The target was an HMA domain-containing protein from Bacillales, with this sequence: MSQIEIQAKFEGEGAAQEALHKLQALRAVEVNGLFDSGLLTATVDESVAERALHLIQQIGGDVNTTVT

The starting binder was an antibody Fv: VH: QITLKESGPTLVKPTQTLTLTCTVSGFSPTLYTDHWIRQPPGKALEWLGVIYEAGSTDYNAAFMSRLTITKDNSKNQVVLTMNNMDPVDTATYYCARRDLLNIEEYYWGQGTLVTVSS VL: DIQMTQSPSSLSASVGDRVTITCKASQDIEDDLAWYQQKPGKAPKLLIYDATNRQTGVPDRFSGSGYGTDFTFTISSLQPEDIATYFCQQEFEYPRTFGQGTKLEIK

Computed backbone of the complex, before any changes:
């Protein structure tokens, strides 16, 4: 299964923290953040990507992605 | 402007294999999934499966024993193959591309009616 | 699989009427529900996503509500061009599943 690296920027630390918790519930392969700058990085399987991106966008994250 | 178009036979005999090609043209999302959906006449839509950008698939369990979805990214084509067609498989077949970065964007083809009869 | 039960199966109303269609999911799907319009011989057209959000270019008379299992689609003032079949779809999990549709006619 191919993996997708998601980079997201949020308006603040609270939104980034909410996104972290929701992505962990989706069993993302890896989720990291620089929460004081509102940044989050997640790696997900391709089959999870739609749902992960949906969650991030609902919380207000601005997303960049690459396929690995 | 993205356009999807299904092509292939419109009449198939029982037991034969159906092959449909979805050709995507125009501006396309950079991160997407491609789906095949069908609609029997007068009935609800049935989701058949999805192919991910790198080529892995998930199928509806009801069809997975006779269903294959493949793609050729160099031609921007997605191919549905369904073995052992039966008259109950008569339906309009749609391909659709979902933009994963703008999830409200779901681009459908016009559909192609496939009739399965002797 | 999540079953989507839609009602009514058909509906006849006059221009200007308020029309309401309901959709019930067999399990909690949060707000992962879409409403589509389909005219004869055409592909479905997305009207509402995430239960309540109108797609770009969709007139204000179309709206959706609900969360969890019970969802409602409303046309506030029916127009002649709204003759179509309307479907709900859950986007919570694969396989994606659809309501049976409501065929809407104008009296």
């Amino acid at each position: 299964m191919s993996q997708i690296e998601i980079q997201a920027k949020f308006e603040g630390e609270g939104a980034a923290q909410e996104a972290l918790h929701k992505l962990q519930a989706l069993r993302a392969v890896e989720v990291n953040g620089l929460f004081d700058s509102g940044l989050l990085t997640a790696t997900v399987d391709e089959s999870v990507a739609e749902r992960a991106l949906h969650l991030i966008q609902q919380i207000g994250g601005d997303v960049n992605t690459t396929v690995t | 402007q993205i356009t999807l178009k299904e092509s292939g036979p419109t009449l198939v005999k029982p037991t034969q294999t159906l092959t449909l090609t979805c050709t995507v043209s125009g501006f396309s999302p950079t991160l997407y999934t491609d789906h095949w959906i069908r609609q029997p006449p007068g009935k609800a839509l049935e989701w058949l499966g999805v192919i991910y950008e790198a080529g892995s698939t998930d199928y509806n369990a009801a069809f997975m024993s006779r269903l294959t979805i493949t793609k050729d990214n160099s031609k921007n084509q997605v191919v549905l193959t369904m073995n052992n067609m039966d008259p109950v498989d008569t339906a309009t077949y749609y391909c659709a591309r979902r933009d994963l970065l703008n999830i409200e964007e779901y681009y459908w083809g016009q559909g192609t009616l496939v009739t399965v009869s002797s | 699989d999540i079953q989507m039960t839609q009602s009514p199966s058909s509906l006849s109303a006059s221009v200007g009427d308020r029309v309401t269609i309901t959709c019930k999911a067999s399990q909690d799907i949060e707000d992962d529900l879409a409403w589509y319009q389909q005219k004869p011989g055409k592909a479905p057209k997305l009207l509402i996503y995430d239960a309540t959000n109108r797609q770009t270019g969709v007139p204000d008379r179309f709206s959706g509500s609900g969360y969890g299992t019970d969802f409602t689609f409303t046309i506030s003032s029916l127009q002649p061009e709204d003759i179509a079949t309307y479907f709900c779809q859950q986007e919570f999990e694969y396989p994606r599943t659809f309501g049976q549709g409501t065929k809407l006619e104008i009296k």

Residues are numbered sequentially along each chain, not by an antibody scheme. The structures, and whether each replacement helped, hurt or preserved binding, were computed rather than measured.

The site lay mostly on a helical stretch of the target, running from E46 and S47 through E50, R51, L53 and H54 to Q57 and Q58, beside strand residues I4, V63 and T65. Each mutant was made from, and compared with, the best design so far, called the template.

The first mutant combined R to Y at VH position 98 with I to V at VH position 103, both in CDR-H3. The arginine had formed a salt bridge with target E50, and the isoleucine had rested against target H54. With these replacements, predicted binding was diminished. The mutant could not be placed reliably on the target. Losing a charge pair or shrinking a hydrophobic side chain could have been responsible, but the effects could not be separated.

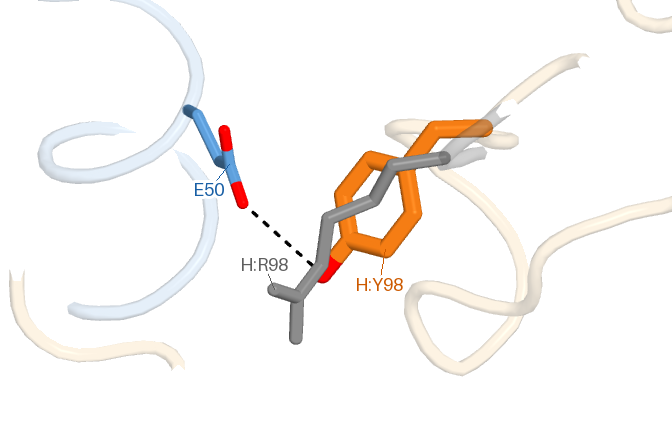
R (gray) to Y (orange) at VH position 98, with target E50 in blue. Throughout, dashed lines are the polar contacts of just the one model drawn; some don't hold up in repeat predictions, and the text doesn't count them.

Next came E to D at VL position 30, in CDR-L1, where the glutamate had only grazed target R51. The computed verdict was neutral, and the template stayed. The aspartate made no lasting contact, and VL D50 stopped leaning on target H54. Shortening an acid at the rim apparently mattered little.

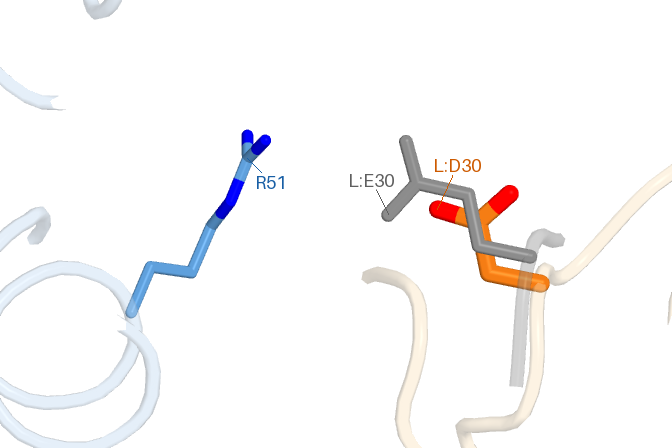
E to D at VL position 30, with target R51.

In CDR-H2, A to S at VH position 54 altered a residue that had hydrogen-bonded to target E46 through the backbone. This mutant's affinity was estimated to be higher than the template's, and the serine was carried forward. It made a side-chain hydrogen bond to target E46. Serine adds only a hydroxyl to alanine, so it probably offered the carboxylate a donor without crowding it.

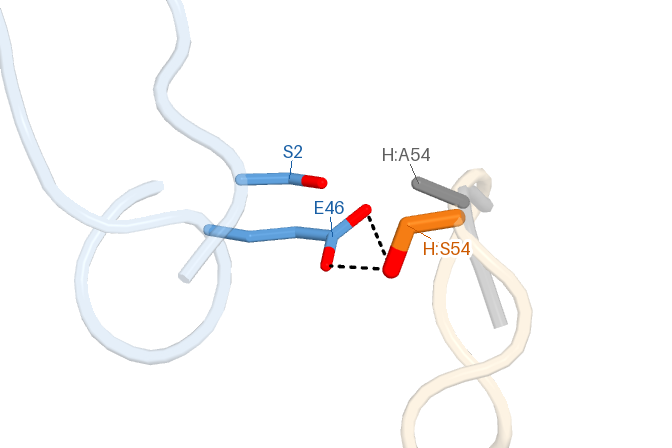
A to S at VH position 54, with target S2 and E46.

The same loop received Y to V at VH position 52, where the tyrosine had lain against target E46 and S47. The prediction flagged a large loss of affinity. No dependable bound structure emerged, but a short, branched valine probably could not cover the surface that the ring had covered.

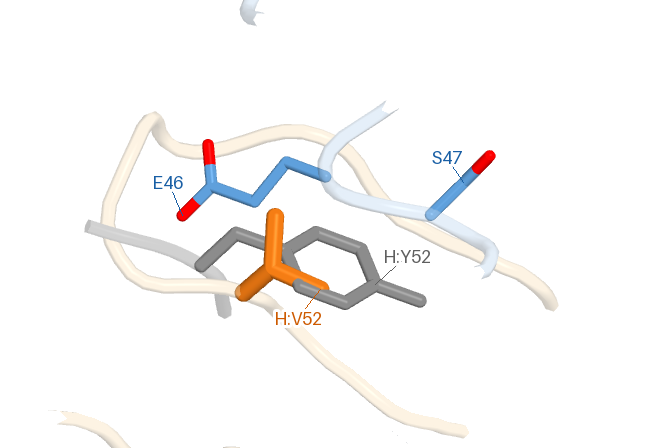
Y to V at VH position 52, with target E46 and S47.

Another mutant paired S to Q at VH position 54 with Y to R at VL position 94, in CDR-L3. The serine had hydrogen-bonded to target E46, and the tyrosine to target E50. The main point was that the pair greatly weakened the modelled interaction. Its position on the target was uncertain. Glutamine may have been too long, or arginine poorly placed despite its complementary charge, and neither could be blamed alone.

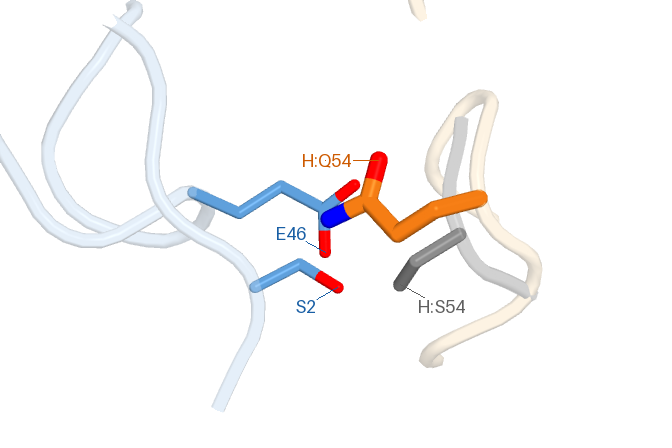
S to Q at VH position 54, laid onto the template's pose, with target S2 and E46.

Y to N at VH position 52 was then combined with D to L at VL position 32, in CDR-L1. The tyrosine had covered target E46 and S47, while the aspartate had brushed target H54 and Q58. Introducing both sharply lowered predicted affinity, and left no trustworthy contacts to inspect. The result fitted a need for the ring at VH position 52, although putting leucine among polar neighbours might also have hurt.

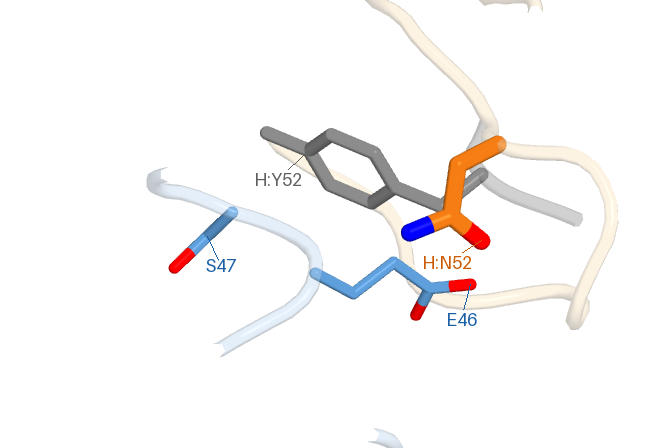
Y to N at VH position 52, laid onto the template's pose, with target E46 and S47.

The next replacement was R to H at VH position 98. In this template the arginine had pressed against target E50 as well as forming a salt bridge with it. With histidine present, binding appeared enhanced in the prediction, and this mutant became the template. The histidine stayed against target E50 and hydrogen-bonded to it. A compact polar ring may have fitted these surroundings better, and a salt bridge from this position was evidently not essential.

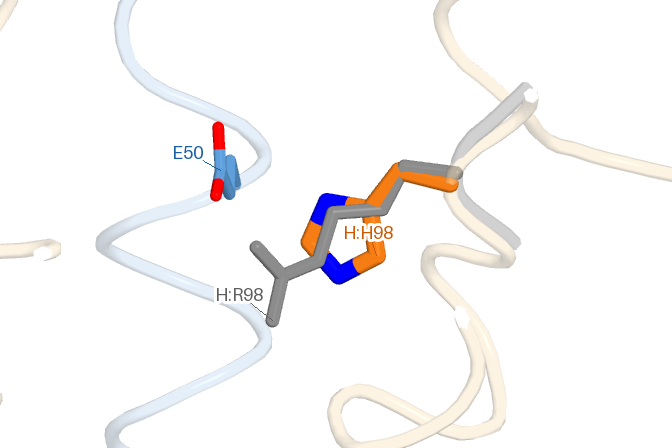
R to H at VH position 98, with target E50.

Y to F at VH position 52 removed just the hydroxyl from the ring that had sat on target E46 and S47. The computed verdict was a loss. Phenylalanine touched the same residues, and VL D32 even gained a hydrogen bond to target H54, so the contacts did not explain the result. The penalty was smaller than valine's had been, suggesting that both ring and hydroxyl contributed.

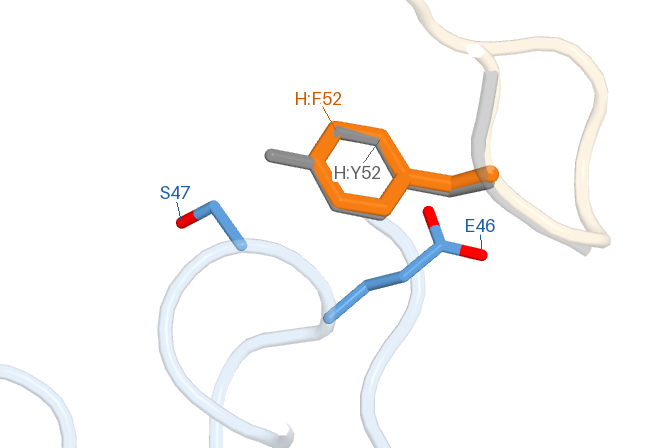
Y to F at VH position 52, with target E46 and S47.

D to G at VL position 32 removed a side chain that, in the current template, had formed a salt bridge with target R51. Estimated affinity was close to that of the template, which was retained. Glycine made no persistent contact. Exposed salt bridges often gain little over leaving both charges in water, and this may have been such a case.

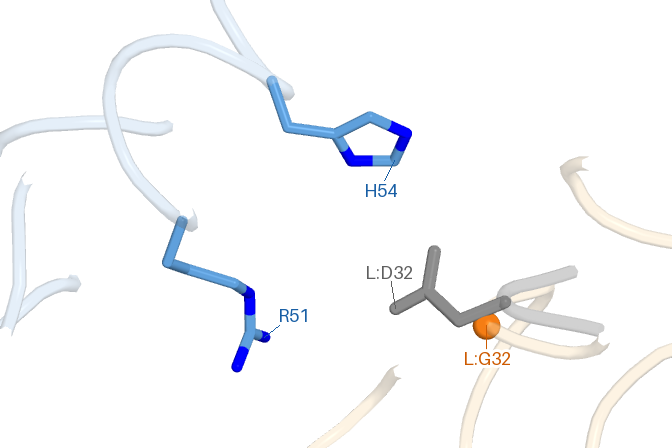
D to G at VL position 32, with target R51 and H54.

Y to Q at VL position 94 replaced the tyrosine that had hydrogen-bonded to target E50. The calculation flagged a drop in affinity. Glutamine can also donate hydrogen bonds, but here it found no stable partner on the target. The rigid ring had probably held its hydroxyl where a shorter, flexible side chain could not stay.

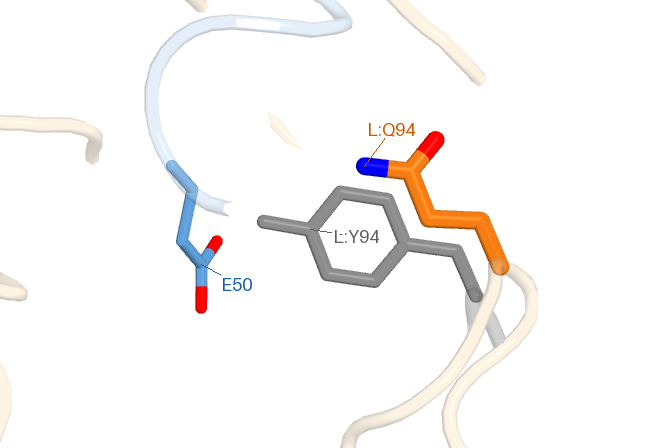
Y to Q at VL position 94, with target E50.

The following mutant joined I to R at VH position 103 with Q to R at VL position 55, in CDR-L2. The isoleucine had touched target H54 and Q57, with a backbone hydrogen bond to the latter, while the VL glutamine had made no regular contact. Together the replacements strengthened the predicted interaction, and both entered the template. VH R103 formed a salt bridge with target E50 and lay against target H54, hydrogen-bonding to it too. VL R55 still had no steady partner on the target.

The surroundings also shifted. VH L101 took over from VH L100 in making a backbone hydrogen bond to target Q57, and VH L100 came away from target L53. VL D31 and D32 gained hydrogen bonds to target H54 as VL D50 lost its own. Arginine's long stem and charged tip seemed well suited to VH position 103, though this mutant alone could not divide the credit.

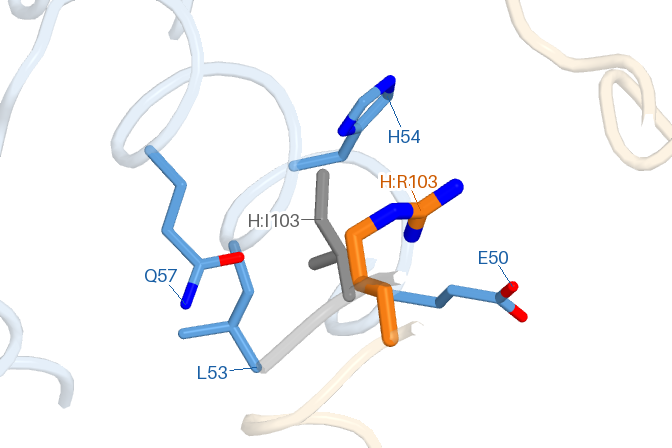
I to R at VH position 103, with target E50, L53, H54 and Q57.

E to W at VL position 30 put a large aromatic group where glutamate had skimmed target R51. Introducing it lowered the expected affinity. The tryptophan settled against target L55, and VH L100 regained contact with target L53, so the contacts gave no clear reason for the loss. Since aspartate had been tolerated, the cost may have come from added bulk or from losing negative charge near target R51.

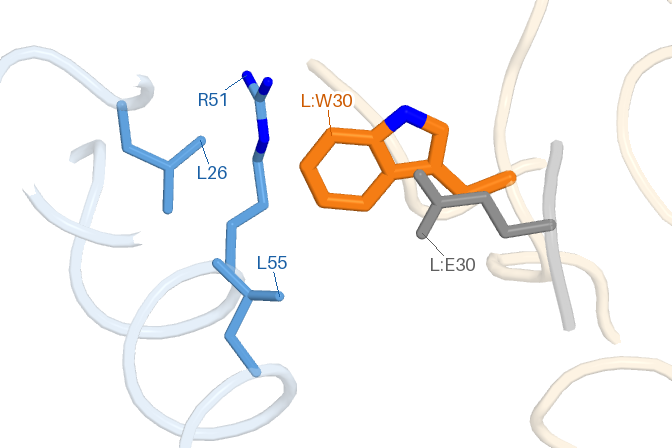
E to W at VL position 30, with target L26, R51 and L55.

H to R at VH position 98 then restored the starting residue, at a point when the histidine had merely rested against target E50. With arginine present, modelled binding was enhanced, and the replacement was kept. The salt bridge to target E50 returned. The preference had thus reversed since the arrival of VH R103 and VL R55. Histidine no longer made its hydrogen bond in that setting, which may have removed its advantage.

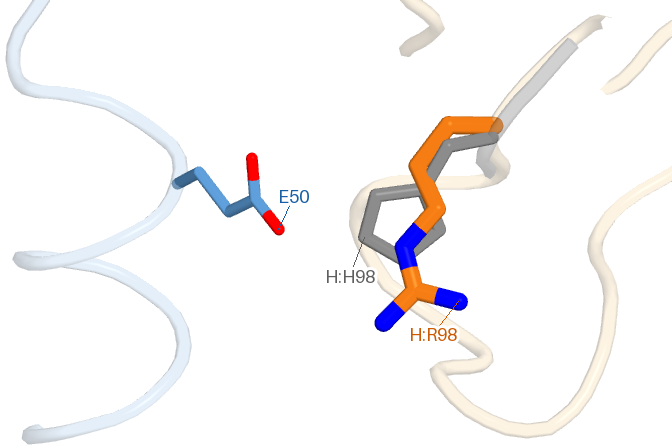
H to R at VH position 98, with target E50.

E to R at VH position 53 reversed a charge in CDR-H2, where the glutamate by then had only a glancing contact with target E46. The predicted verdict was neutral, and the template stood. Arginine made only faint contact with target E46 and T68, while VH R98 lost its salt bridge to target E50. Either both changes mattered little, or a more favorable charge near target E46 offset the lost bridge.

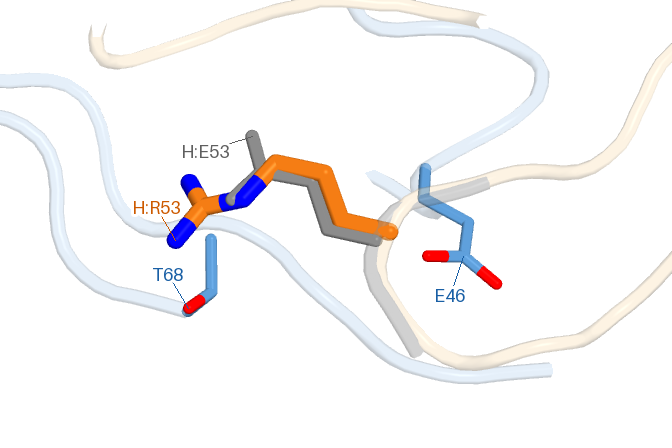
E to R at VH position 53, with target E46 and T68.

R to H at VH position 103 replaced the side chain that had paired with target E50 while touching and hydrogen-bonding to target H54. This mutant's affinity was estimated to be lower than the template's. Histidine remained against target H54 but made neither polar interaction. This single replacement suggested that arginine's reach and charge were valuable in their own right.

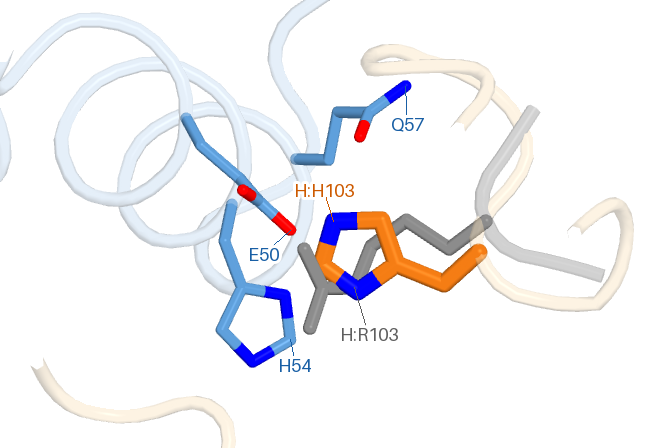
R to H at VH position 103, with target E50, H54 and Q57.

Y to F at VH position 52 was also tried with R to I at VH position 103. The tyrosine had lain on target E46 and S47, and the arginine had engaged target E50 and H54. What stood out was how greatly the pair weakened the computed interaction. Phenylalanine kept the ring's contacts, but isoleucine only leaned on target H54, and VL D31 lost its hydrogen bond to that residue. New salt bridges from VL E30 and D32 to target R51, and a hydrogen bond from VL D50 to target H54, did not compensate. Given the earlier single replacements, both positions probably contributed.

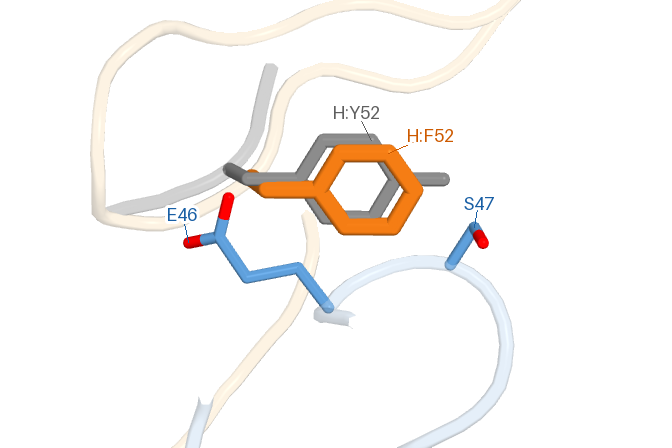
Y to F at VH position 52 in the double mutant, with target E46 and S47.

The best design overall was the template obtained when arginine returned to VH position 98: VH: QITLKESGPTLVKPTQTLTLTCTVSGFSPTLYTDHWIRQPPGKALEWLGVIYESGSTDYNAAFMSRLTITKDNSKNQVVLTMNNMDPVDTATYYCARRDLLNREEYYWGQGTLVTVSS VL: DIQMTQSPSSLSASVGDRVTITCKASQDIEDDLAWYQQKPGKAPKLLIYDATNRRTGVPDRFSGSGYGTDFTFTISSLQPEDIATYFCQQEFEYPRTFGQGTKLEIK

It differed from the start by A to S at VH position 54, I to R at VH position 103 and Q to R at VL position 55. Its predicted binding ranked far above that of the start, and its interface was modelled with moderate confidence.

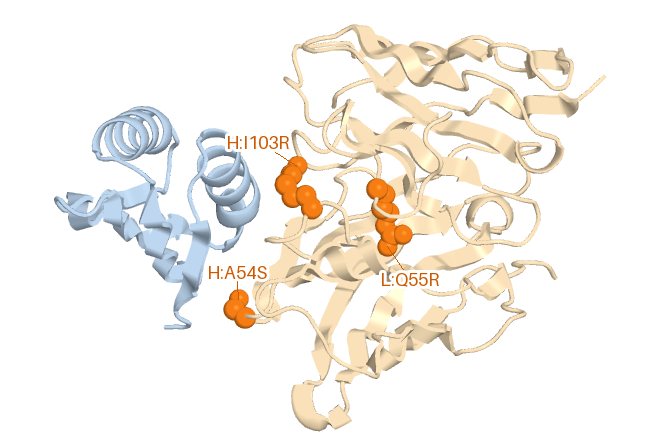
The whole final complex, with the target in pale blue, the binder in pale orange and the side chains that differ from the start as orange spheres.

Taken together, the predictions favored a binder that met target E50 with positive charges and hydrogen-bond donors. In the best design, VH R98, VH R103 and VL R96 all formed salt bridges with it, although VL E91 placed a like charge nearby. VH position 103 did best with arginine, which also engaged target H54, whereas the choice between arginine and histidine at VH position 98 depended on the rest of the binder. Near target E46, the preference was for tyrosine at VH position 52 and a small donor, serine, at VH position 54. Tyrosine was also preferred at VL position 94. VH L31, L100 and L101 covered the surface around target I4, L53, V63 and T65, though these leucines were never varied.

The predictions argued against removing the ring or hydroxyl of VH Y52, shortening VH R103, giving up VL Y94 or placing tryptophan at VL position 30. They tolerated the single replacements at VH position 53 and VL position 32, and gave little reason to pursue salt bridges with target R51 at the expense of contacts with target E46, E50 and H54.